Side-chain choices in a minibinder for a CopG family regulator

How can a small protein cover a surface where oily side chains lie among charged ones, and where a strand offers backbone groups for hydrogen bonding? That is the problem posed by this largely helical site on a CopG family transcriptional regulator from Methylophilaceae. All structures and outcomes here are computed by a structure prediction model, and no binding has been measured.

Target sequence: MATTSLKLPDSLKDRVSNLVSNTDKTAHAFMLEAIAEKAAREEQERAFMARAEASLQHYRETGISYAAEDVHAYVRAKLNGQPLPDLIPVKDKK

Starting binder, 63 residues: SKEYKSGFIFDVAKPLLEELPKGKETVIKRADKVAKKFEDDPELKESYKDFSDEFKKILEESQ

Here is the predicted structure of the unmutated complex.
């Protein structure tokens, strides 16, 4: 386990102290959790962006696309809890 | 007619919808980040910006 020192602005230090003061959690544990959550969110975001890039490469190799209208209908159906429409791919004819 | 030129939009749109329980702001931020990632790509710039803008409108309509 490595040691890292971090200087906190007084107001942030007070906010953390106040948040943990009637709990079983220490300020140290609170900060570790916050750092882990931030790191996890960053990892998830990078994985999401890498998937977008890989899908772009897939398009460039295959020419497969979808009508925007169909994509929007799919999104609306999902959000409204409706049966998802079948999506018909369009191959690039160029 | 307008076409989204890649399957990536469904690979992106589906994960965005799965993250909706984390809050609308989180999902909007990710959609904007993908649009910004491709803003300099002359082939996809308009398609993904359009998807991101329309996705936000659909989210607002469904609430």
């Amino acid at each position: 386990m490595a040691t890292t020192s971090l200087k906190l602005p007084d107001s942030l230090k007070d906010r953390v102290s106040n948040l943990v003061s009637n709990t079983d959690k220490t300020a140290h544990a609170f900060m570790l959790e916050a750092i882990a959550e931030k790191a996890a969110r960053e990892e998830q975001e990078r994985a999401f962006m890498a998937r977008a890039e890989a899908s772009l490469q897939h398009y460039r190799e295959t020419g497969i696309s979808y009508a925007a209208e169909d994509v929007h209908a799919y999104v609306r159906a999902k959000l409204n809890g409706q049966p998802l429409p079948d999506l018909i791919p369009v191959k690039d004819k160029k | 007619s307008k076409e989204y030129k890649s399957g990536f939009i469904f690979d992106v749109a589906k994960p965005l919808l799965e993250e909706l329980p984390k809050g609308k702001e989180t999902v909007i931020k990710r959609a904007d980040k993908v649009a910004k990632k491709f803003e300099d790509d002359p082939e996809l710039k308009e398609s993904y910006k359009d998807f991101s803008d329309e996705f936000k409108k659909i989210l607002e309509e469904s609430q």

The binder meets the target with a short strand and three helices. Each variant is made from, and compared with, the best design so far, called the reference. Mutations always refer to the binder.

What does K2L, in the loop before the binder's strand, do? Result: The variant ranks about the same as the starting design, which remains the reference. Lysine and leucine both rest against target A68 and form a backbone hydrogen bond with it, a bond that needs no particular side chain.

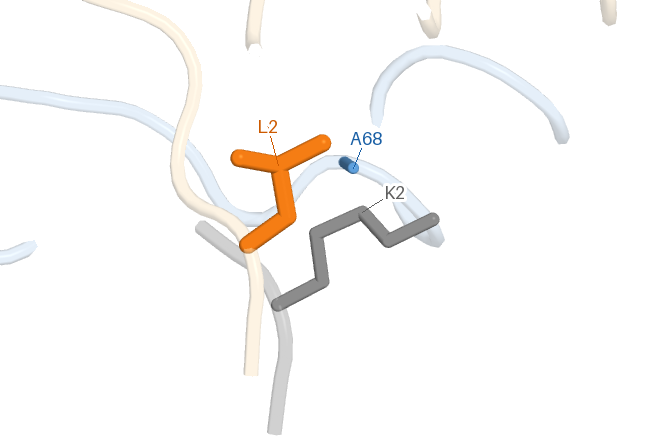
K2L beside target A68, with the old side chain in gray, the new one in orange and the target in blue. Throughout, dashed lines are the polar contacts of just the one model drawn; the discussion ignores those that don't recur across predictions.

How does K37L, in the second helix, fare? Result: It ranks higher and becomes the reference. Lysine lies against target M49 and E53 and forms a salt bridge with E53. Leucine gives up the bridge, keeps both neighbors and also reaches target A52. A nonpolar side chain probably suits this partly oily patch better than a charge does. The gain comes even though binder K2 and Y4 lose their backbone hydrogen bonds to the target.

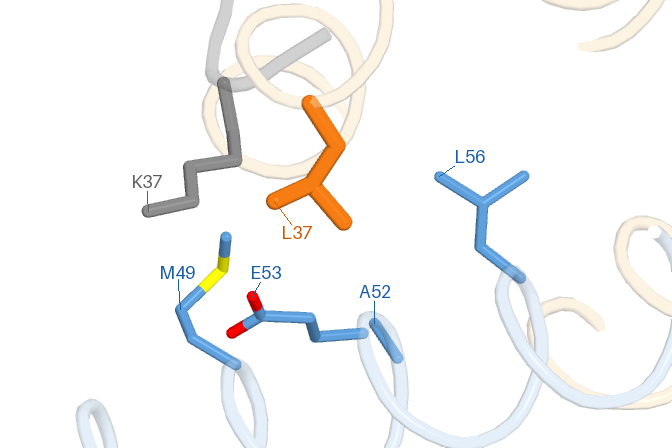
K37L with target M49, A52, E53 and L56.

What happens when R30S shortens a side chain in the same helix? Result: Predicted binding is essentially unchanged, and arginine stays. Arginine touches target E45 and F48, whereas serine reaches only F48, suggesting that the E45 contact from this position adds little.

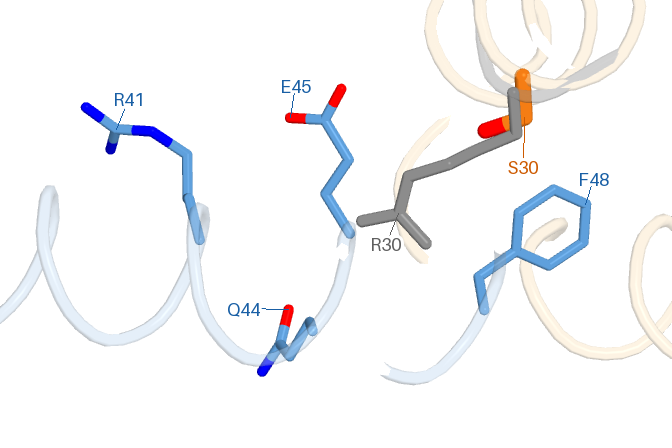
R30S near target R41, Q44, E45 and F48.

Does the hydroxyl added by F38Y, also in the second helix, matter? Result: The variant ranks level with the reference and is set aside. Either ring leans on target L56, and the hydroxyl finds no hydrogen-bond partner on the target.

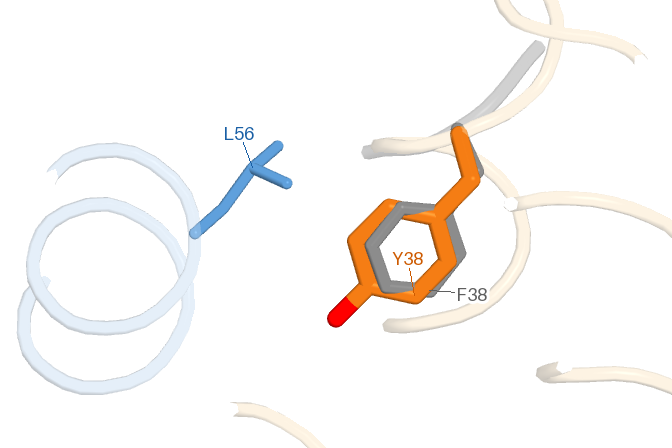
F38Y next to target L56.

What about an aromatic ring in place of arginine, R30F? Result: The ranking hardly moves, so the reference stands. Phenylalanine keeps the contacts with target E45 and F48 and adds Q44, while binder K22 loses its hydrogen bond to that glutamine. Charged, small and aromatic residues all appear acceptable here.

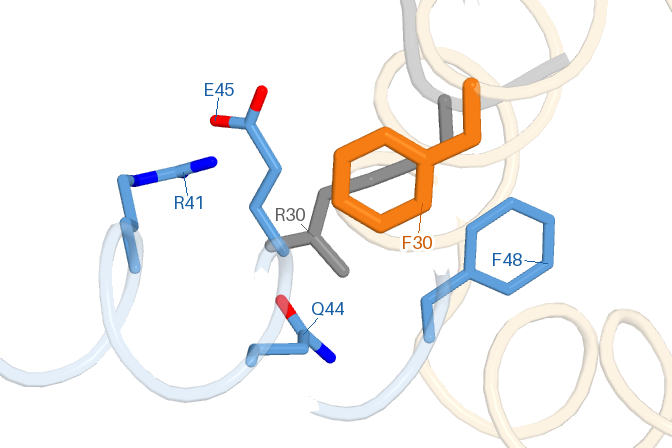
R30F among target R41, Q44, E45 and F48.

How does the first helix respond to P15M? Result: The variant is predicted to bind far more tightly and is the new reference. Proline touches target F48 and R51; methionine keeps both and extends to A52. Its flexible, nonpolar chain plausibly fills this surface better, and it restores the backbone NH that proline lacks, which may steady the helix. Elsewhere, binder K2 regains its backbone bond to target A68, and binder K22 loses its bond to target Q44.

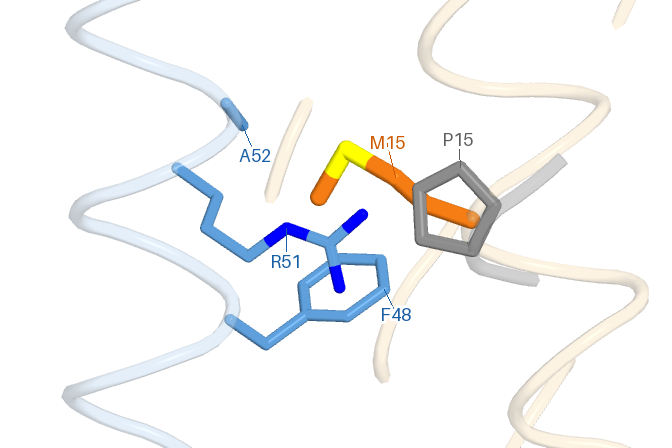
P15M with target F48, R51 and A52.

What follows when I58E puts a charge in the third helix? Result: Predicted affinity stays much the same, and isoleucine is retained. Glutamate keeps the contacts with target H72, V75 and R76, adding a hydrogen bond to H72 and a salt bridge to R76. Binder E54 loses its own bridge to that arginine, so one ion pair may simply replace another.

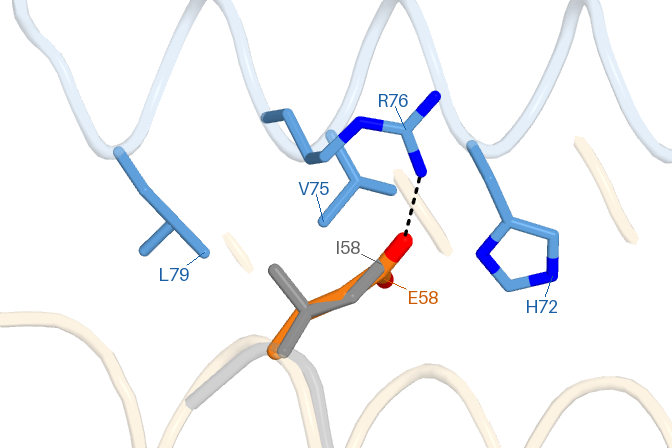
I58E beside target H72, V75, R76 and L79.

What comes of K5Y/F38V, which changes the strand and the second helix together? Result: The pair ranks higher, and both mutations enter the reference. Lysine only grazes target I64 and S65. Tyrosine lies against target A68, V71 and H72, hydrogen bonds to H72 and pairs its backbone with target Y66. Valine, like the phenylalanine before it, touches target L56.

Binder Y5 now has the role that Y4 has in the starting design, and binder E3 takes over from K2 in bonding to target A68. The strand thus appears to have slid by one residue. That is a plausible source of the gain, although neither mutation is tested alone.

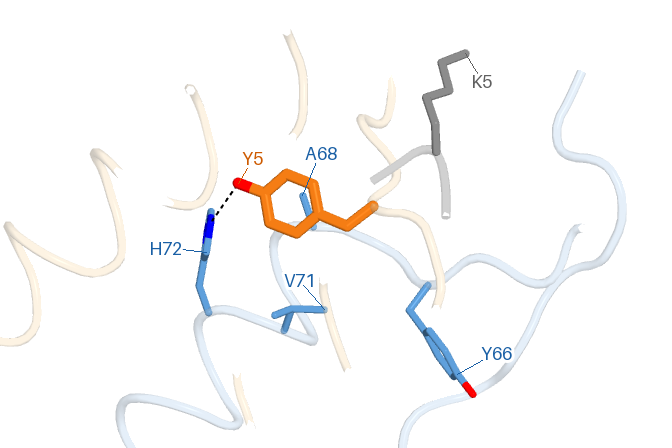
K5Y with target Y66, A68, V71 and H72, the old binder laid onto the new pose.

How do the charges of Y4E/L59K, in the strand and third helix, affect the design? Result: It ranks about the same, and neither is kept. Tyrosine contacts target Y66, A67, V90 and K93; glutamate retains V90 and hydrogen bonds to target S65. Lysine all but loses leucine's contact with target L79. The contacts do not make clear why these losses cost so little.

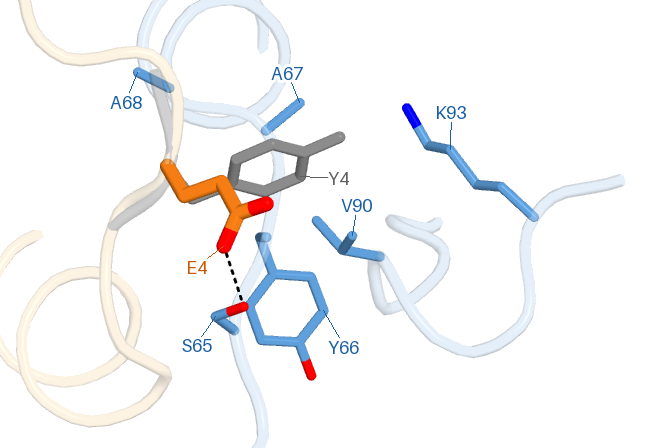
Y4E near target S65, Y66, A67, A68, V90 and K93.

What is the effect of K29Y in the second helix? Result: There is no clear change in rank, and lysine stays. Its salt bridge with target E45 gives way to a hydrogen bond and close contact between tyrosine and the same glutamate, apparently an even trade.

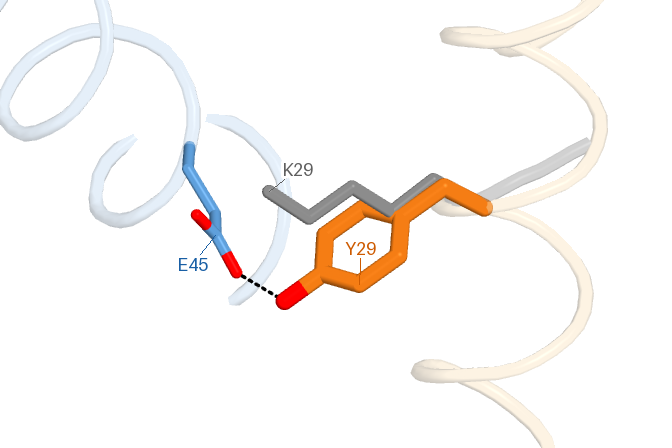
K29Y next to target E45.

Where does Y4F/R30M, in the strand and second helix, rank? Result: It comes out alongside the reference, which is kept. Of tyrosine's partners, phenylalanine holds only target A67, while methionine covers target E45 and F48 as arginine does. Neither the hydroxyl nor the positive charge seems essential.

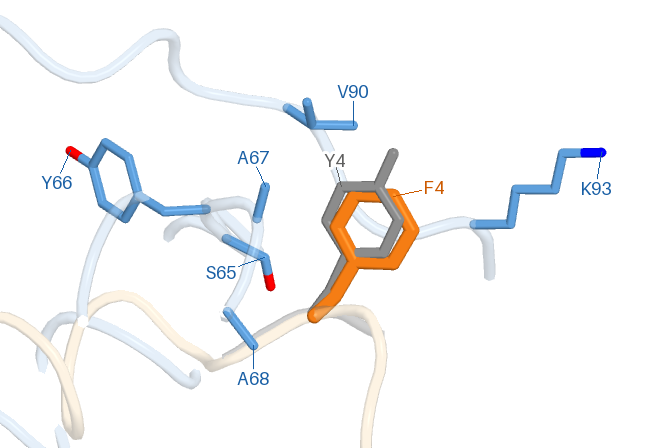
Y4F among target S65, Y66, A67, A68, V90 and K93.

Do the larger side chains of D41E/L59F make a difference? Result: The variant is predicted to bind about as tightly and is not carried forward. In the loop after the second helix, either acid forms a salt bridge with target R60. In the third helix, phenylalanine replaces leucine against target L79. Each mutation preserves the local chemistry, which may explain the tie.

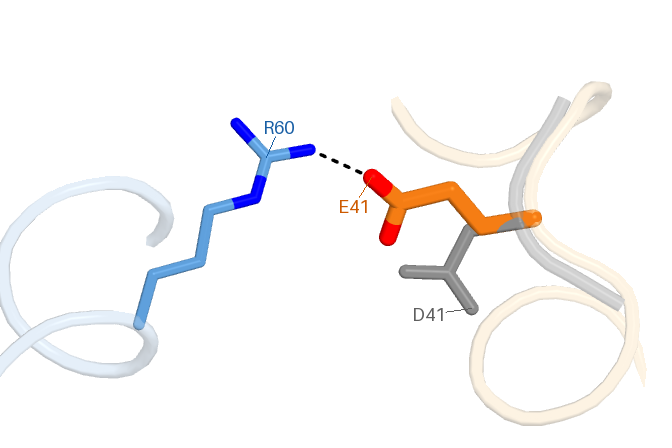
D41E beside target R60.

What if L44G removes a side chain from the third helix? Result: The rank holds steady, and the reference is unchanged. Leucine rests on target Y59, whereas glycine makes no lasting target contact, and the bridge from binder D41 to target R60 also goes. These interactions seem to carry little weight in the prediction.

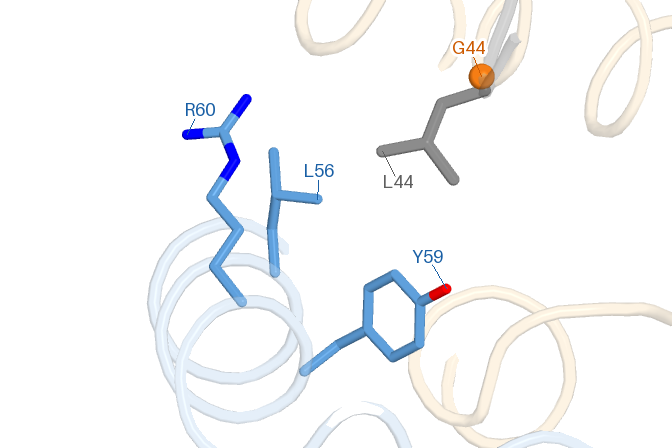
L44G with target L56, Y59 and R60.

How does S62Y, at the end of the third helix, compare? Result: Modelled binding is similar, so serine remains. Both residues touch target L79, and tyrosine also lies against target N80 and hydrogen bonds to it. Such a bond at the rim may gain little because water competes for the same groups.

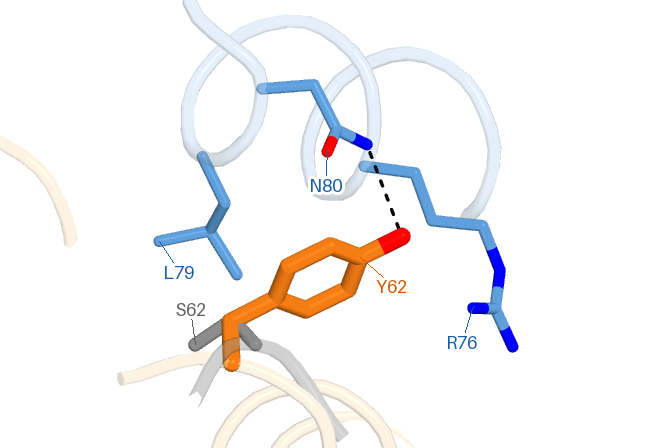
S62Y near target R76, L79 and N80.

What does G7I do at the start of the first helix? Result: It ranks on a par with the reference and is left out. The backbone hydrogen bond to target I64 persists, and isoleucine adds contacts with target Y59, I64 and Y66. There is evidently room for a side chain, but the contacts do not explain why filling it brings no gain.

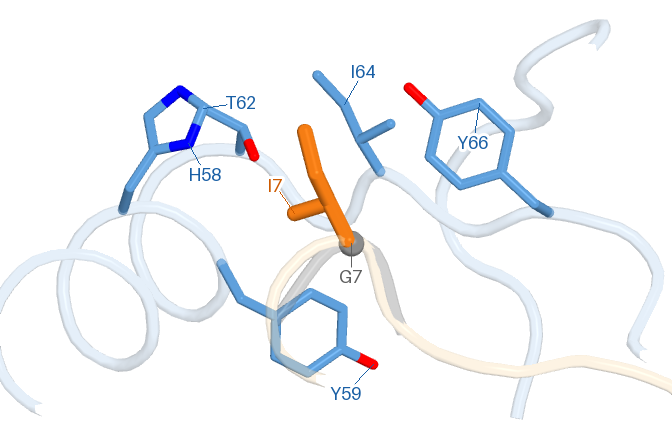
G7I with target H58, Y59, T62, I64 and Y66.

What happens when F10E swaps a ring for an acid in the first helix? Result: Predicted affinity is about the same, and phenylalanine stays. The ring sits among target Y66, V71, Y74 and L87, while glutamate keeps only Y66 and L87. A charge would ordinarily suit such a patch poorly. A new salt bridge from binder E43 to target K94 might compensate, but that is uncertain.

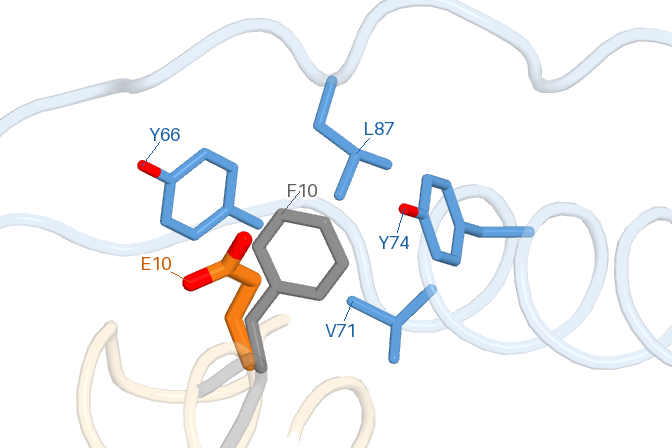
F10E among target Y66, V71, Y74 and L87.

How does the third helix take the bulk of I58W? Result: The variant ranks neither clearly higher nor lower, leaving the reference in place. Tryptophan meets target H72, V75 and R76 just as isoleucine does, while binder E54 loses its hold on target H72 and R76. Taken with I58E, this suggests a permissive position.

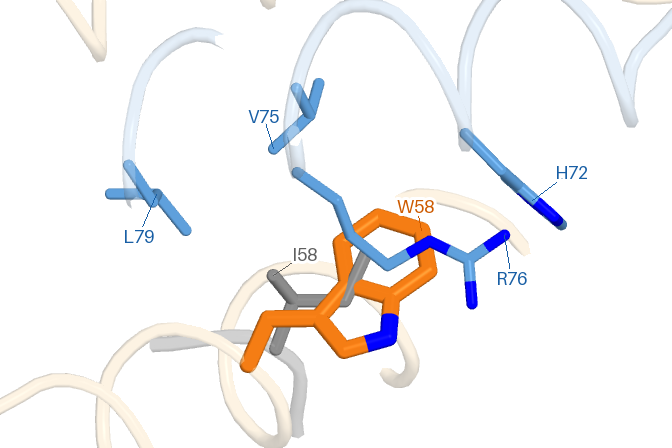
I58W beside target H72, V75, R76 and L79.

What does Y4T change in the strand? Result: Expected binding is little altered, and tyrosine is kept. Threonine touches target Y66 but gives up A67, V90 and K93. It generally suits strands, though the other substitutions here point to a simpler reading: the ring's contacts are dispensable.

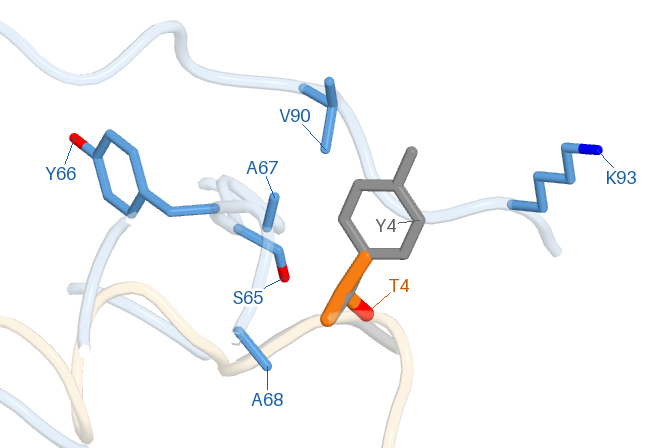
Y4T near target S65, Y66, A67, A68, V90 and K93.

How does Y4A/L37F, shrinking a strand residue and enlarging one in the second helix, turn out? Result: It ranks about level and is not adopted. Alanine only brushes the target surface that tyrosine covers. Phenylalanine keeps leucine's contacts with target M49 and E53 and exchanges A52 for L56, which binder V38 stops touching. Nonpolar character may therefore matter more than exact shape at position 37.

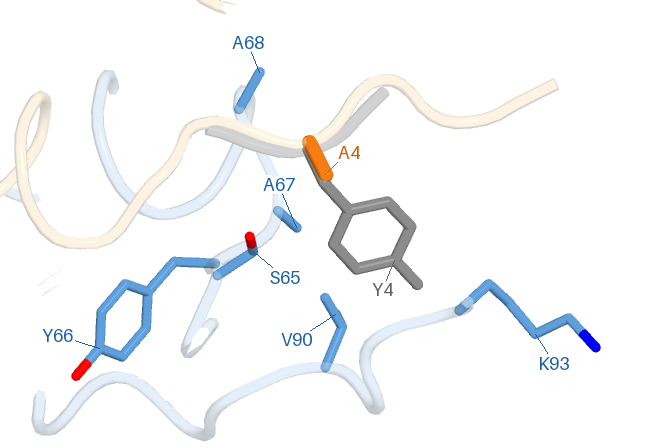
Y4A with target S65, Y66, A67, A68, V90 and K93.

The best design of the series carries K5Y/P15M/K37L/F38V. It ranks far higher than the starting binder, and its interface is predicted with confidence.

Final binder: SKEYYSGFIFDVAKMLLEELPKGKETVIKRADKVAKLVEDDPELKESYKDFSDEFKKILEESQ

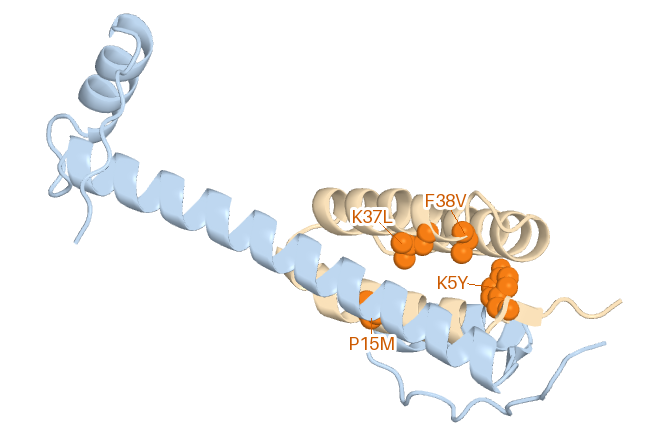
The final complex, with the target in pale blue, the binder in pale orange and the side chains of K5Y/P15M/K37L/F38V as orange spheres.

For this target, the predictions most clearly favor nonpolar, helix-friendly side chains facing the target helix that runs through F48, M49 and A52. Methionine at binder position 15 gives the largest gain. Leucine at 37 also helps, and phenylalanine appears acceptable there. The predictions also favor a binder strand paired with the target backbone at Y66, with tyrosine at binder position 5 against target A68, V71 and H72, although that gain is seen only together with F38V.

Binder F8, L17 and F55 provide further nonpolar contact in the model, but their importance is untested. Binder positions 2, 4, 7, 10, 29, 30, 41, 44, 58, 59 and 62 tolerate the substitutions tried, so extra bulk or hydrogen bonds there should not be assumed to help. The choices to avoid, according to the predictions, are proline at binder position 15 and lysine at 37, even though that lysine offers a salt bridge.